# Substitutions in a minibinder against a Deinococcus c-type cytochrome

A valine flanked by glycines stands out on one loop of the target, a c-type cytochrome from Deinococcus. The site also includes a cysteine-bearing helix and a second loop with leucine, alanine and proline.

Target sequence: MAGKFTYAASCAGCHGQEGQGGVGPALTDADGPKSWTLDQFTATLREGRTPERELSLAMPRFSKEQLTDSDVTNIYRHIKTLN

Starting minibinder, 66 residues: MNFLERMKIFLKRRGFSDKDAKEAARLVKKEFSKYADSEKIDQLPDKNLERIAHTVRVHEERKRRQ

All structures and outcomes here come from computation, not experiment. Each round alters the parent sequence, meaning the best design so far.

## Round 1: Asn48→Gln

Binder Asn48, in helix 4, grazes target Gly13 and Cys14. Does Asn48→Gln damage binding?

Prediction: It does; modelled binding suffers, and the parent sequence stays. Gln48 also brushes target Ser10, but its contacts remain faint, and binder Leu44 loses target Cys14. In these surroundings, the longer amide may disturb neighbouring packing.

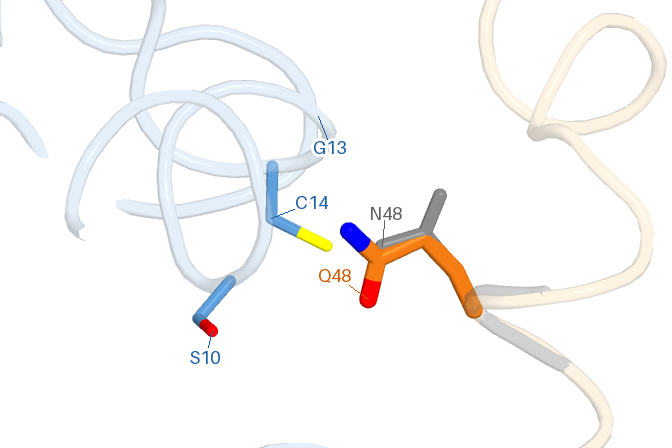
Asn48→Gln near target Ser10, Gly13 and Cys14, with the old side chain gray, the new one orange and target residues blue. These views use one predicted model apiece and draw its polar contacts as dashes; the description keeps to bonds found in a majority of the models.

## Round 2: Tyr35→Ala + Asn48→Ala + Arg62→Lys

Binder Tyr35, in helix 2, lies against target Val23, Gly24 and Pro25. In binder helix 4, Asn48 skims target Gly13 and Cys14, while Arg62 has no lasting contact. Is the combination harmful or helpful?

Prediction: Very harmful, apparently, and it is discarded. No reliable bound arrangement emerges. Losing the aromatic ring is a plausible cause, though the substitutions are not separated here.

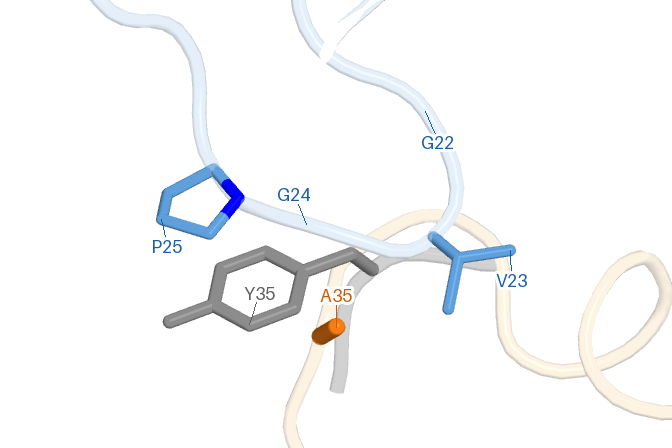
Tyr35→Ala beside target Gly22, Val23, Gly24 and Pro25.

## Round 3: Leu27→Glu

Binder Leu27, in helix 2, makes no consistent contact with the target. Does Leu27→Glu leave binding increased, decreased or unchanged?

Prediction: Essentially unchanged in the model, so Leu27 stays. Glu27 does not engage the target either, which probably explains the tolerance. Elsewhere, binder Arg51 gains a hydrogen bond to the backbone of target Ser10, and binder Ile52 loses target Pro60.

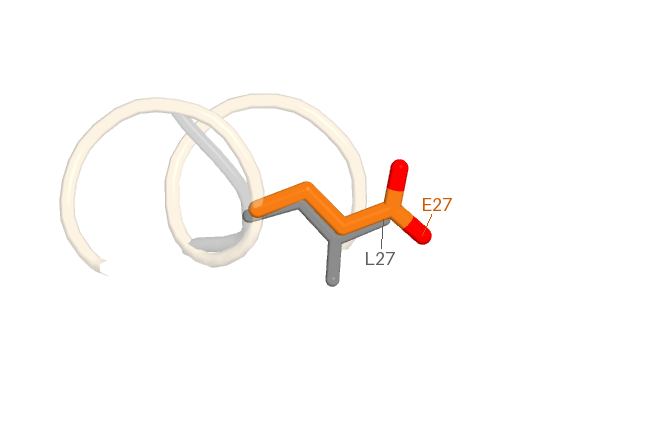
Leu27→Glu, with no target residue near enough to draw.

## Round 4: Tyr35→Lys

Binder Tyr35 spreads its ring across target Val23, Gly24 and Pro25. Does Tyr35→Lys damage binding?

Prediction: It does; computed binding suffers badly, and tyrosine is retained. The binder can no longer be placed with confidence. A flexible, charged chain is probably a poor replacement for a flat ring on this largely nonpolar loop.

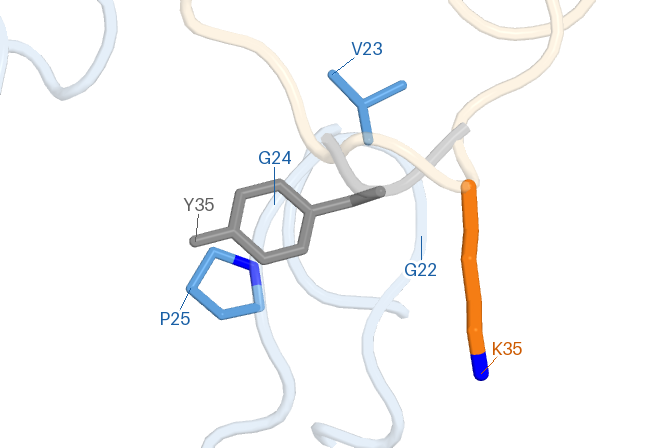
Tyr35→Lys beside the target loop from Gly22 to Pro25.

## Round 5: Arg51→Ser

Binder Arg51, in helix 4, rests against target Pro60 and Phe62. Is Arg51→Ser harmful or helpful?

Prediction: Neither, apparently, and the parent sequence stands. Ser51 reaches only target Pro60. Binder Asn48 settles against target Cys14, while binder Ile52 loses target Ala58. The long, positive side chain seems dispensable.

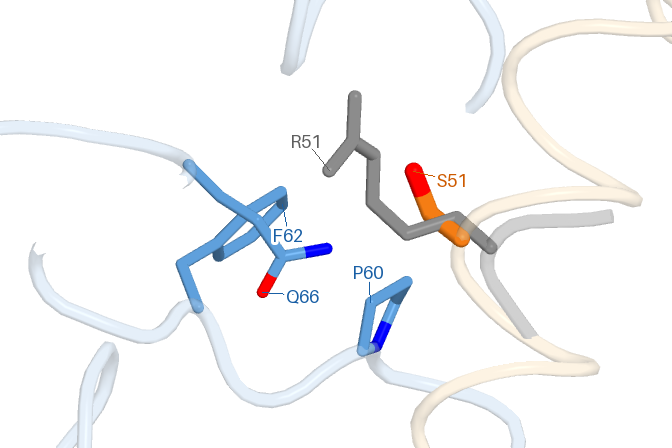
Arg51→Ser near target Pro60, Phe62 and Gln66.

## Round 6: Lys40→Trp

Binder Lys40, in helix 3, touches target Gly22. Is binding increased, decreased or unchanged by Lys40→Trp?

Prediction: Sharply decreased in the model, so Lys40 remains. There is no dependable complex to inspect, but a bulky, rigid indole may not fit where lysine can bend alongside the target backbone.

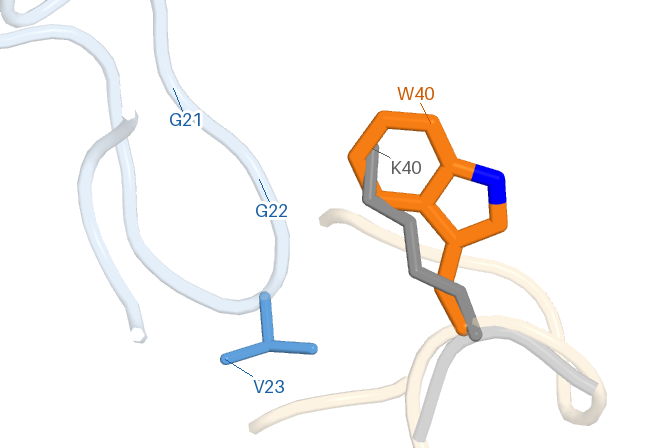
Lys40→Trp beside target Gly21, Gly22 and Val23.

## Round 7: Glu31→Ala + Leu44→Phe + Ile52→Val

Binder Glu31 (helix 2) meets target Ser56 and Ala58, binder Leu44 (a loop) meets target Cys14 and Val23, and binder Ile52 (helix 4) meets target Ala58 and Pro60. Do these substitutions damage binding?

Prediction: They do; expected binding suffers greatly, and none is kept. The binder's placement becomes uncertain. Shortening two side chains while enlarging another may spoil the fit, but no single one can be blamed.

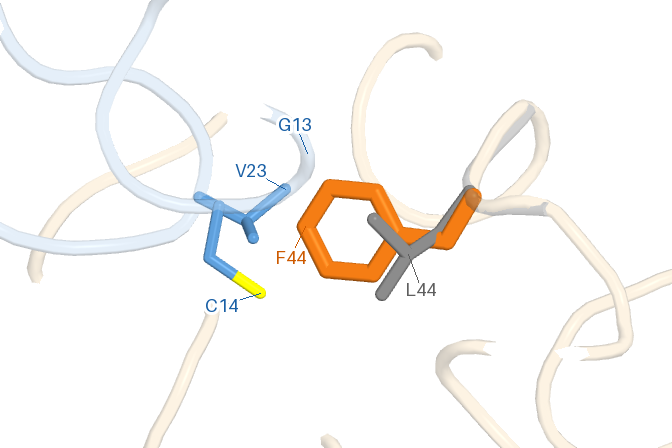
Leu44→Phe laid onto the parent's pose, near target Gly13, Cys14 and Val23.

## Round 8: Glu31→Asp + Ala36→Met + Arg51→Lys

Binder Ala36, in a loop, touches target Val23. Binder Glu31 contacts target Ser56 and Ala58, and binder Arg51 contacts target Pro60 and Phe62. Is this set harmful or helpful?

Prediction: Strongly harmful, apparently, and it is dropped. With no trustworthy bound structure, the cause is open. Methionine might crowd target Val23, or aspartate might be too short to preserve glutamate's contacts.

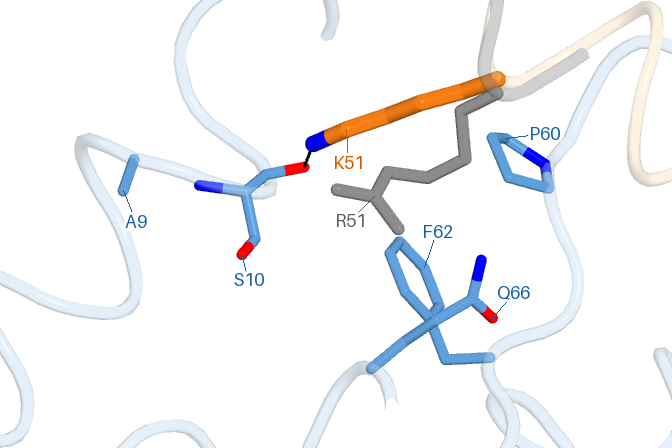
Arg51→Lys among target Ala9, Ser10, Pro60, Phe62 and Gln66.

## Round 9: Glu31→Ala + Ala36→Ile + Leu44→Arg

Binder Ala36 and Leu44 share target Val23, with the leucine also reaching target Cys14. Binder Glu31 lies along target Ser56 and Ala58. Does this trio leave binding increased, decreased or unchanged?

Prediction: Greatly decreased, as computed, and the parent sequence holds. No convincing complex forms. Extra bulk and charge around target Val23 could be responsible, as could the loss of glutamate.

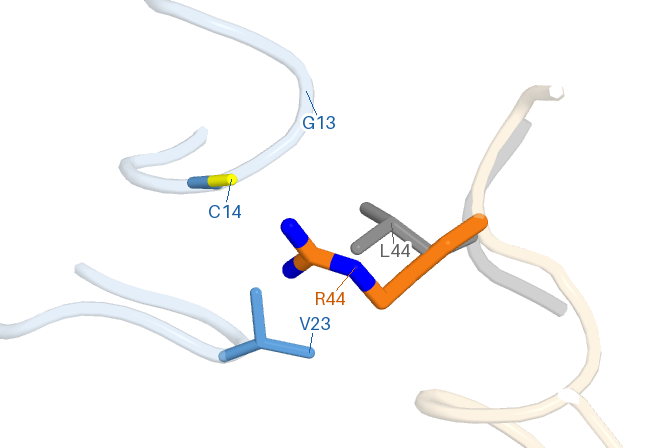
Leu44→Arg superimposed on the parent's pose, near target Gly13, Cys14 and Val23.

## Round 10: Phe32→Met + Tyr35→Gln + Lys40→Ala

Binder Phe32, in helix 2, bridges target Val23 and Ala58. Binder Tyr35 covers target Val23 through Pro25, and binder Lys40 touches target Gly22. Does replacing all three damage binding?

Prediction: It does; modelled binding suffers severely, and the set is rejected. Met32 keeps both partners, but Gln35 misses target Pro25, and Ala40 leaves target Gly22 and only grazes Val23. Thinner coverage of this loop is the likely collective cost.

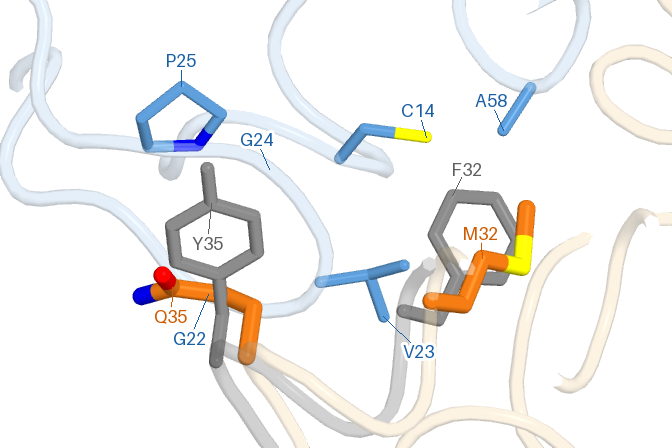
Tyr35→Gln and Phe32→Met with target Cys14, Gly22 through Pro25, and Ala58.

## Round 11: Ile52→Thr

Binder Ile52 sits against target Ala58 and Pro60. Is Ile52→Thr harmful or helpful?

Prediction: Very harmful, apparently, so isoleucine stays. Thr52 still touches target Ala58 and hydrogen-bonds to its backbone, but loses target Pro60, while binder Leu44 loses target Cys14. A hydroxyl gives up water to enter an interface, so the new bond may not repay the lost nonpolar contact.

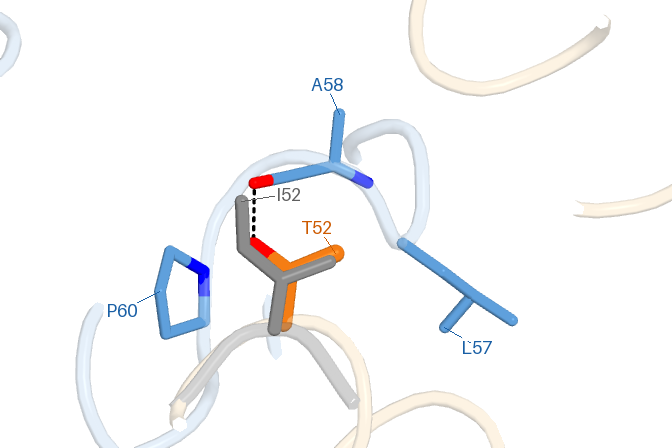
Ile52→Thr beside target Leu57, Ala58 and Pro60.

## Round 12: Lys47→Met + Asn48→Val + Arg62→Lys

In binder helix 4, Lys47 hydrogen-bonds to the backbone of target Ala9, Asn48 brushes target Gly13 and Cys14, and Arg62 has no regular partner. Is binding increased, decreased or unchanged by these substitutions?

Prediction: Steeply decreased in the model, and none carries forward. The bound geometry is unresolved. Methionine and valine side chains cannot donate hydrogen bonds, which may matter beside the target helix, though individual effects are unknown.

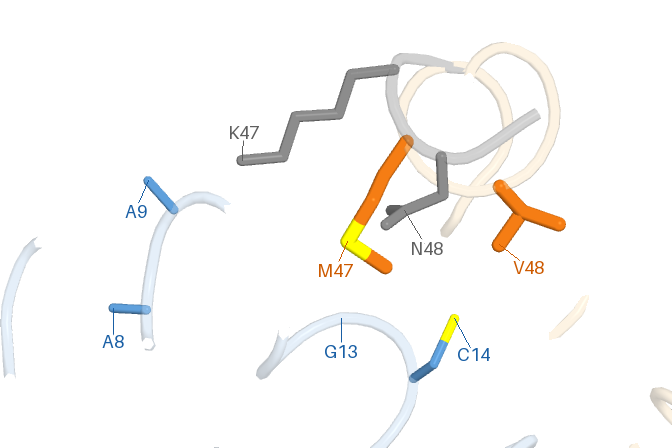
Lys47→Met and Asn48→Val laid onto the parent's pose, near target Ala8, Ala9, Gly13 and Cys14.

## Round 13: Glu31→Asp

Binder Glu31 leans on target Ser56 and Ala58. Does shortening it to aspartate damage binding?

Prediction: It does; computed binding suffers heavily, and Glu31 is kept. Asp31 hydrogen-bonds to target Ser56 but gives up Ala58, and binder Leu44 loses target Cys14. Since the charge is the same, reach probably matters. This substitution alone could account for round 8.

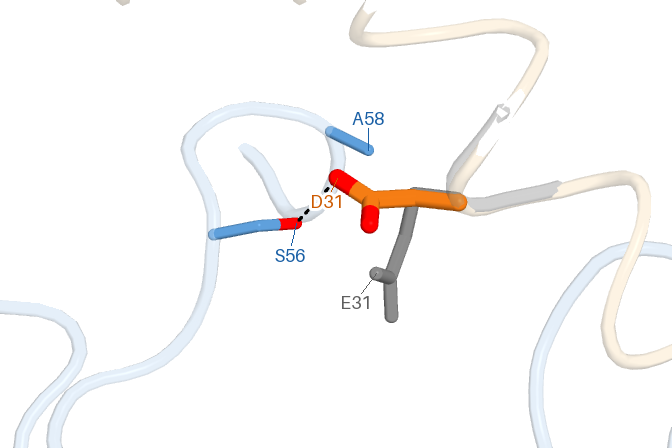
Glu31→Asp beside target Ser56 and Ala58.

## Round 14: Lys47→Glu + Arg51→Glu + Ile52→Asp

Binder Lys47 bonds to the backbone of target Ala9. Binder Arg51 and Ile52 share target Pro60 and touch target Phe62 and Ala58, respectively. Is making all three acidic harmful or helpful?

Prediction: Severely harmful, apparently, and the parent sequence continues. The binder finds no credible position. Burying a charge at binder position 52 is a reasonable suspect, given the threonine result, but the other substitutions may contribute.

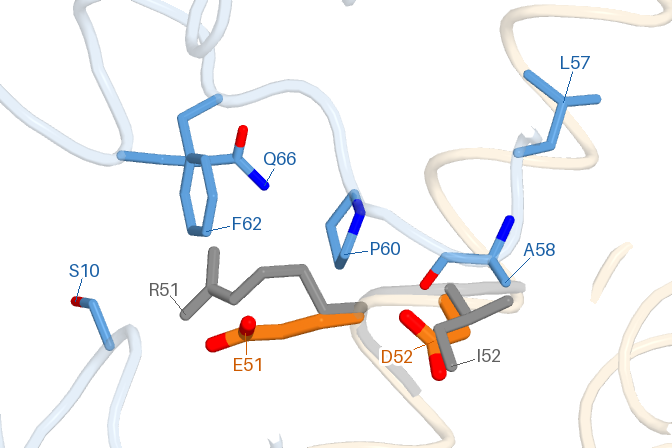
Arg51→Glu and Ile52→Asp overlaid on the parent's pose, near target Ser10, Leu57, Ala58, Pro60 and Phe62.

## Round 15: Val56→Ile

Binder Val56, in helix 4, touches target Leu57. Does Val56→Ile leave binding increased, decreased or unchanged?

Prediction: Increased in the model, and Ile56 joins the parent sequence. Its partner is still target Leu57. The extra carbon may fill the space between these nonpolar side chains more snugly, although the contacts alone do not show why it helps.

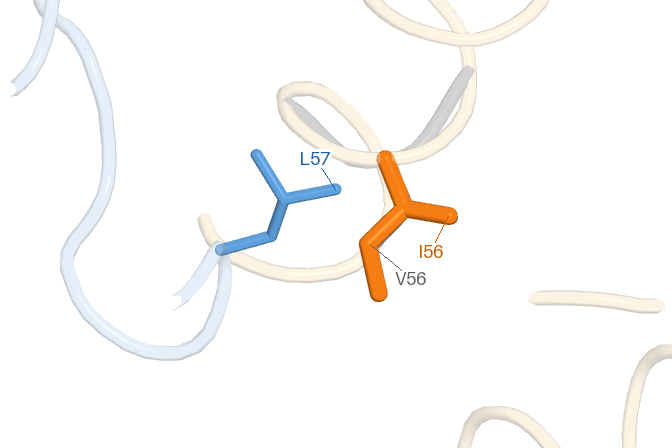
Val56→Ile against target Leu57.

## Round 16: Tyr35→Ile

Binder Tyr35 covers target Val23, Gly24 and Pro25 in the new parent sequence too. Does Tyr35→Ile damage binding?

Prediction: It does; expected binding suffers greatly, and tyrosine stays. No well-defined complex results. Hydrophobicity alone seems insufficient, perhaps because a short, branched chain cannot cover the loop as a ring does.

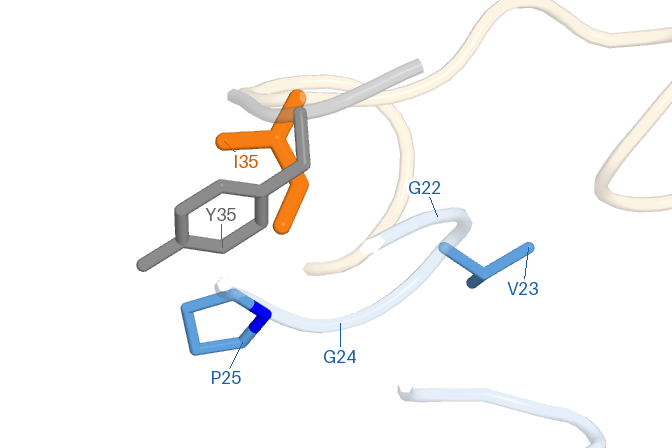
Tyr35→Ile near target Gly22, Val23, Gly24 and Pro25.

## Round 17: Ile52→Val

Binder Ile52 again contacts target Ala58 and Pro60. Is Ile52→Val harmful or helpful?

Prediction: Neither, apparently, so Ile52 remains. Val52 keeps both partners, and binder Lys47 makes the hydrogen bond to the backbone of target Ala9 seen in the starting design. Valine and threonine are similar in shape, suggesting that polarity caused the loss in round 11, although the parent sequences differ at position 56.

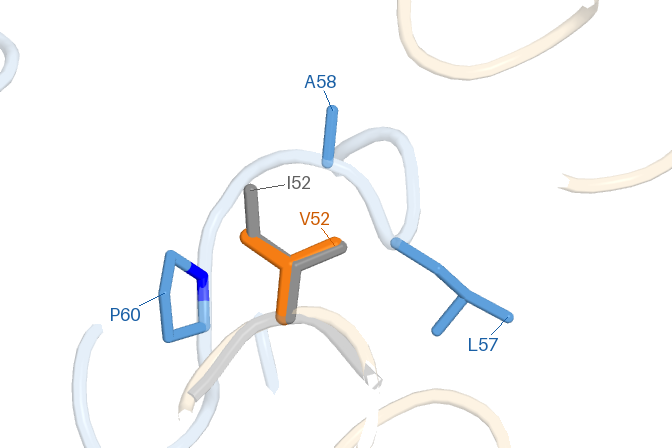
Ile52→Val beside target Leu57, Ala58 and Pro60.

## Round 18: Leu44→Val + Asn48→Gln + Arg51→Asp

Binder Leu44 touches target Cys14 and Val23, and binder Asn48 skims target Gly13 and Cys14. In this parent sequence, Arg51 contacts target Pro60 and hydrogen-bonds to the backbone of target Ala9. Does the combination leave binding increased, decreased or unchanged?

Prediction: Increased, as computed, and all three are adopted. Val44 keeps only target Val23. Gln48 nestles against target Gly13 and Cys14 and bonds to the backbone of target Ala9, while Asp51 touches target Pro60 and Phe62. Binder Ile41 gains target Val23, and binder Pro45 gains target Gly13.

Asn48→Gln alone is unfavourable in round 1, so context seems to matter. Smaller neighbours may give glutamine room to settle, but no single substitution can take the credit.

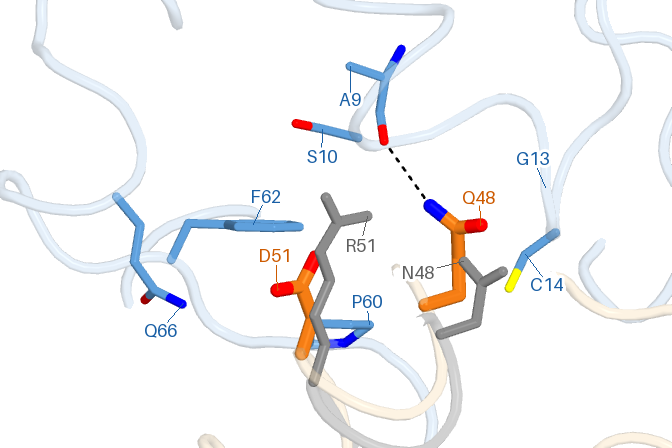
Arg51→Asp and Asn48→Gln among target Ala9, Ser10, Gly13, Cys14, Pro60 and Phe62.

## The resulting design

The best design carries Leu44→Val + Asn48→Gln + Arg51→Asp + Val56→Ile. It is predicted to bind far better than the starting design, and its interface is modelled with confidence.

Final sequence: MNFLERMKIFLKRRGFSDKDAKEAARLVKKEFSKYADSEKIDQVPDKQLEDIAHTIRVHEERKRRQ

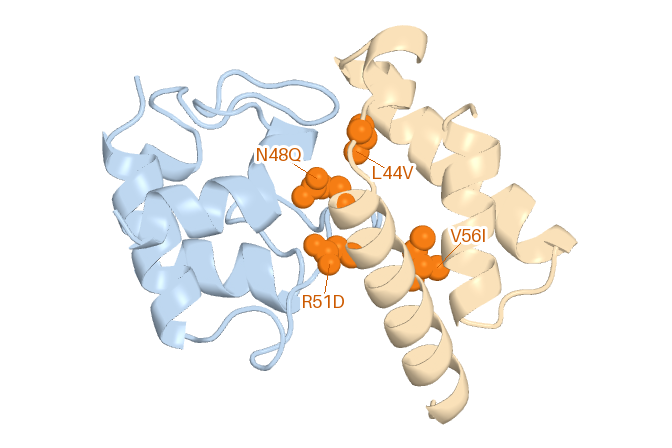
The whole final complex, with the target pale blue, the binder pale orange and side chains that differ from the start as orange spheres.

## What this target wants from a binder

The predictions favor broad coverage of the target's Val23 loop. Binder Tyr35 supplies a ring that neither lysine nor isoleucine replaces, while binder Phe32, Ala36, Ile41 and Val44 gather around the valine. Beside target Gly22, lysine is preferred to tryptophan at binder position 40.

Along the target's Ser56 to Phe62 stretch, they favor glutamate's reach at binder position 31, a branched nonpolar residue at 52, and isoleucine over valine at 56. Binder position 51 needs no positive charge. In the final model, binder Thr55 bonds to the backbone of target Arg61, and binder Arg62 forms a salt bridge with target Glu47, though neither contribution is isolated.

At the target helix, they favor glutamine at binder position 48 when it is accompanied by Val44 and Asp51 in the Ile56 design.

The predictions argue against removing the binder's ring at 35, shortening 31 or making 52 polar, even when a hydrogen bond is gained. Larger side chains at binder positions 36 and 44 also look risky, although that evidence comes only from combined substitutions.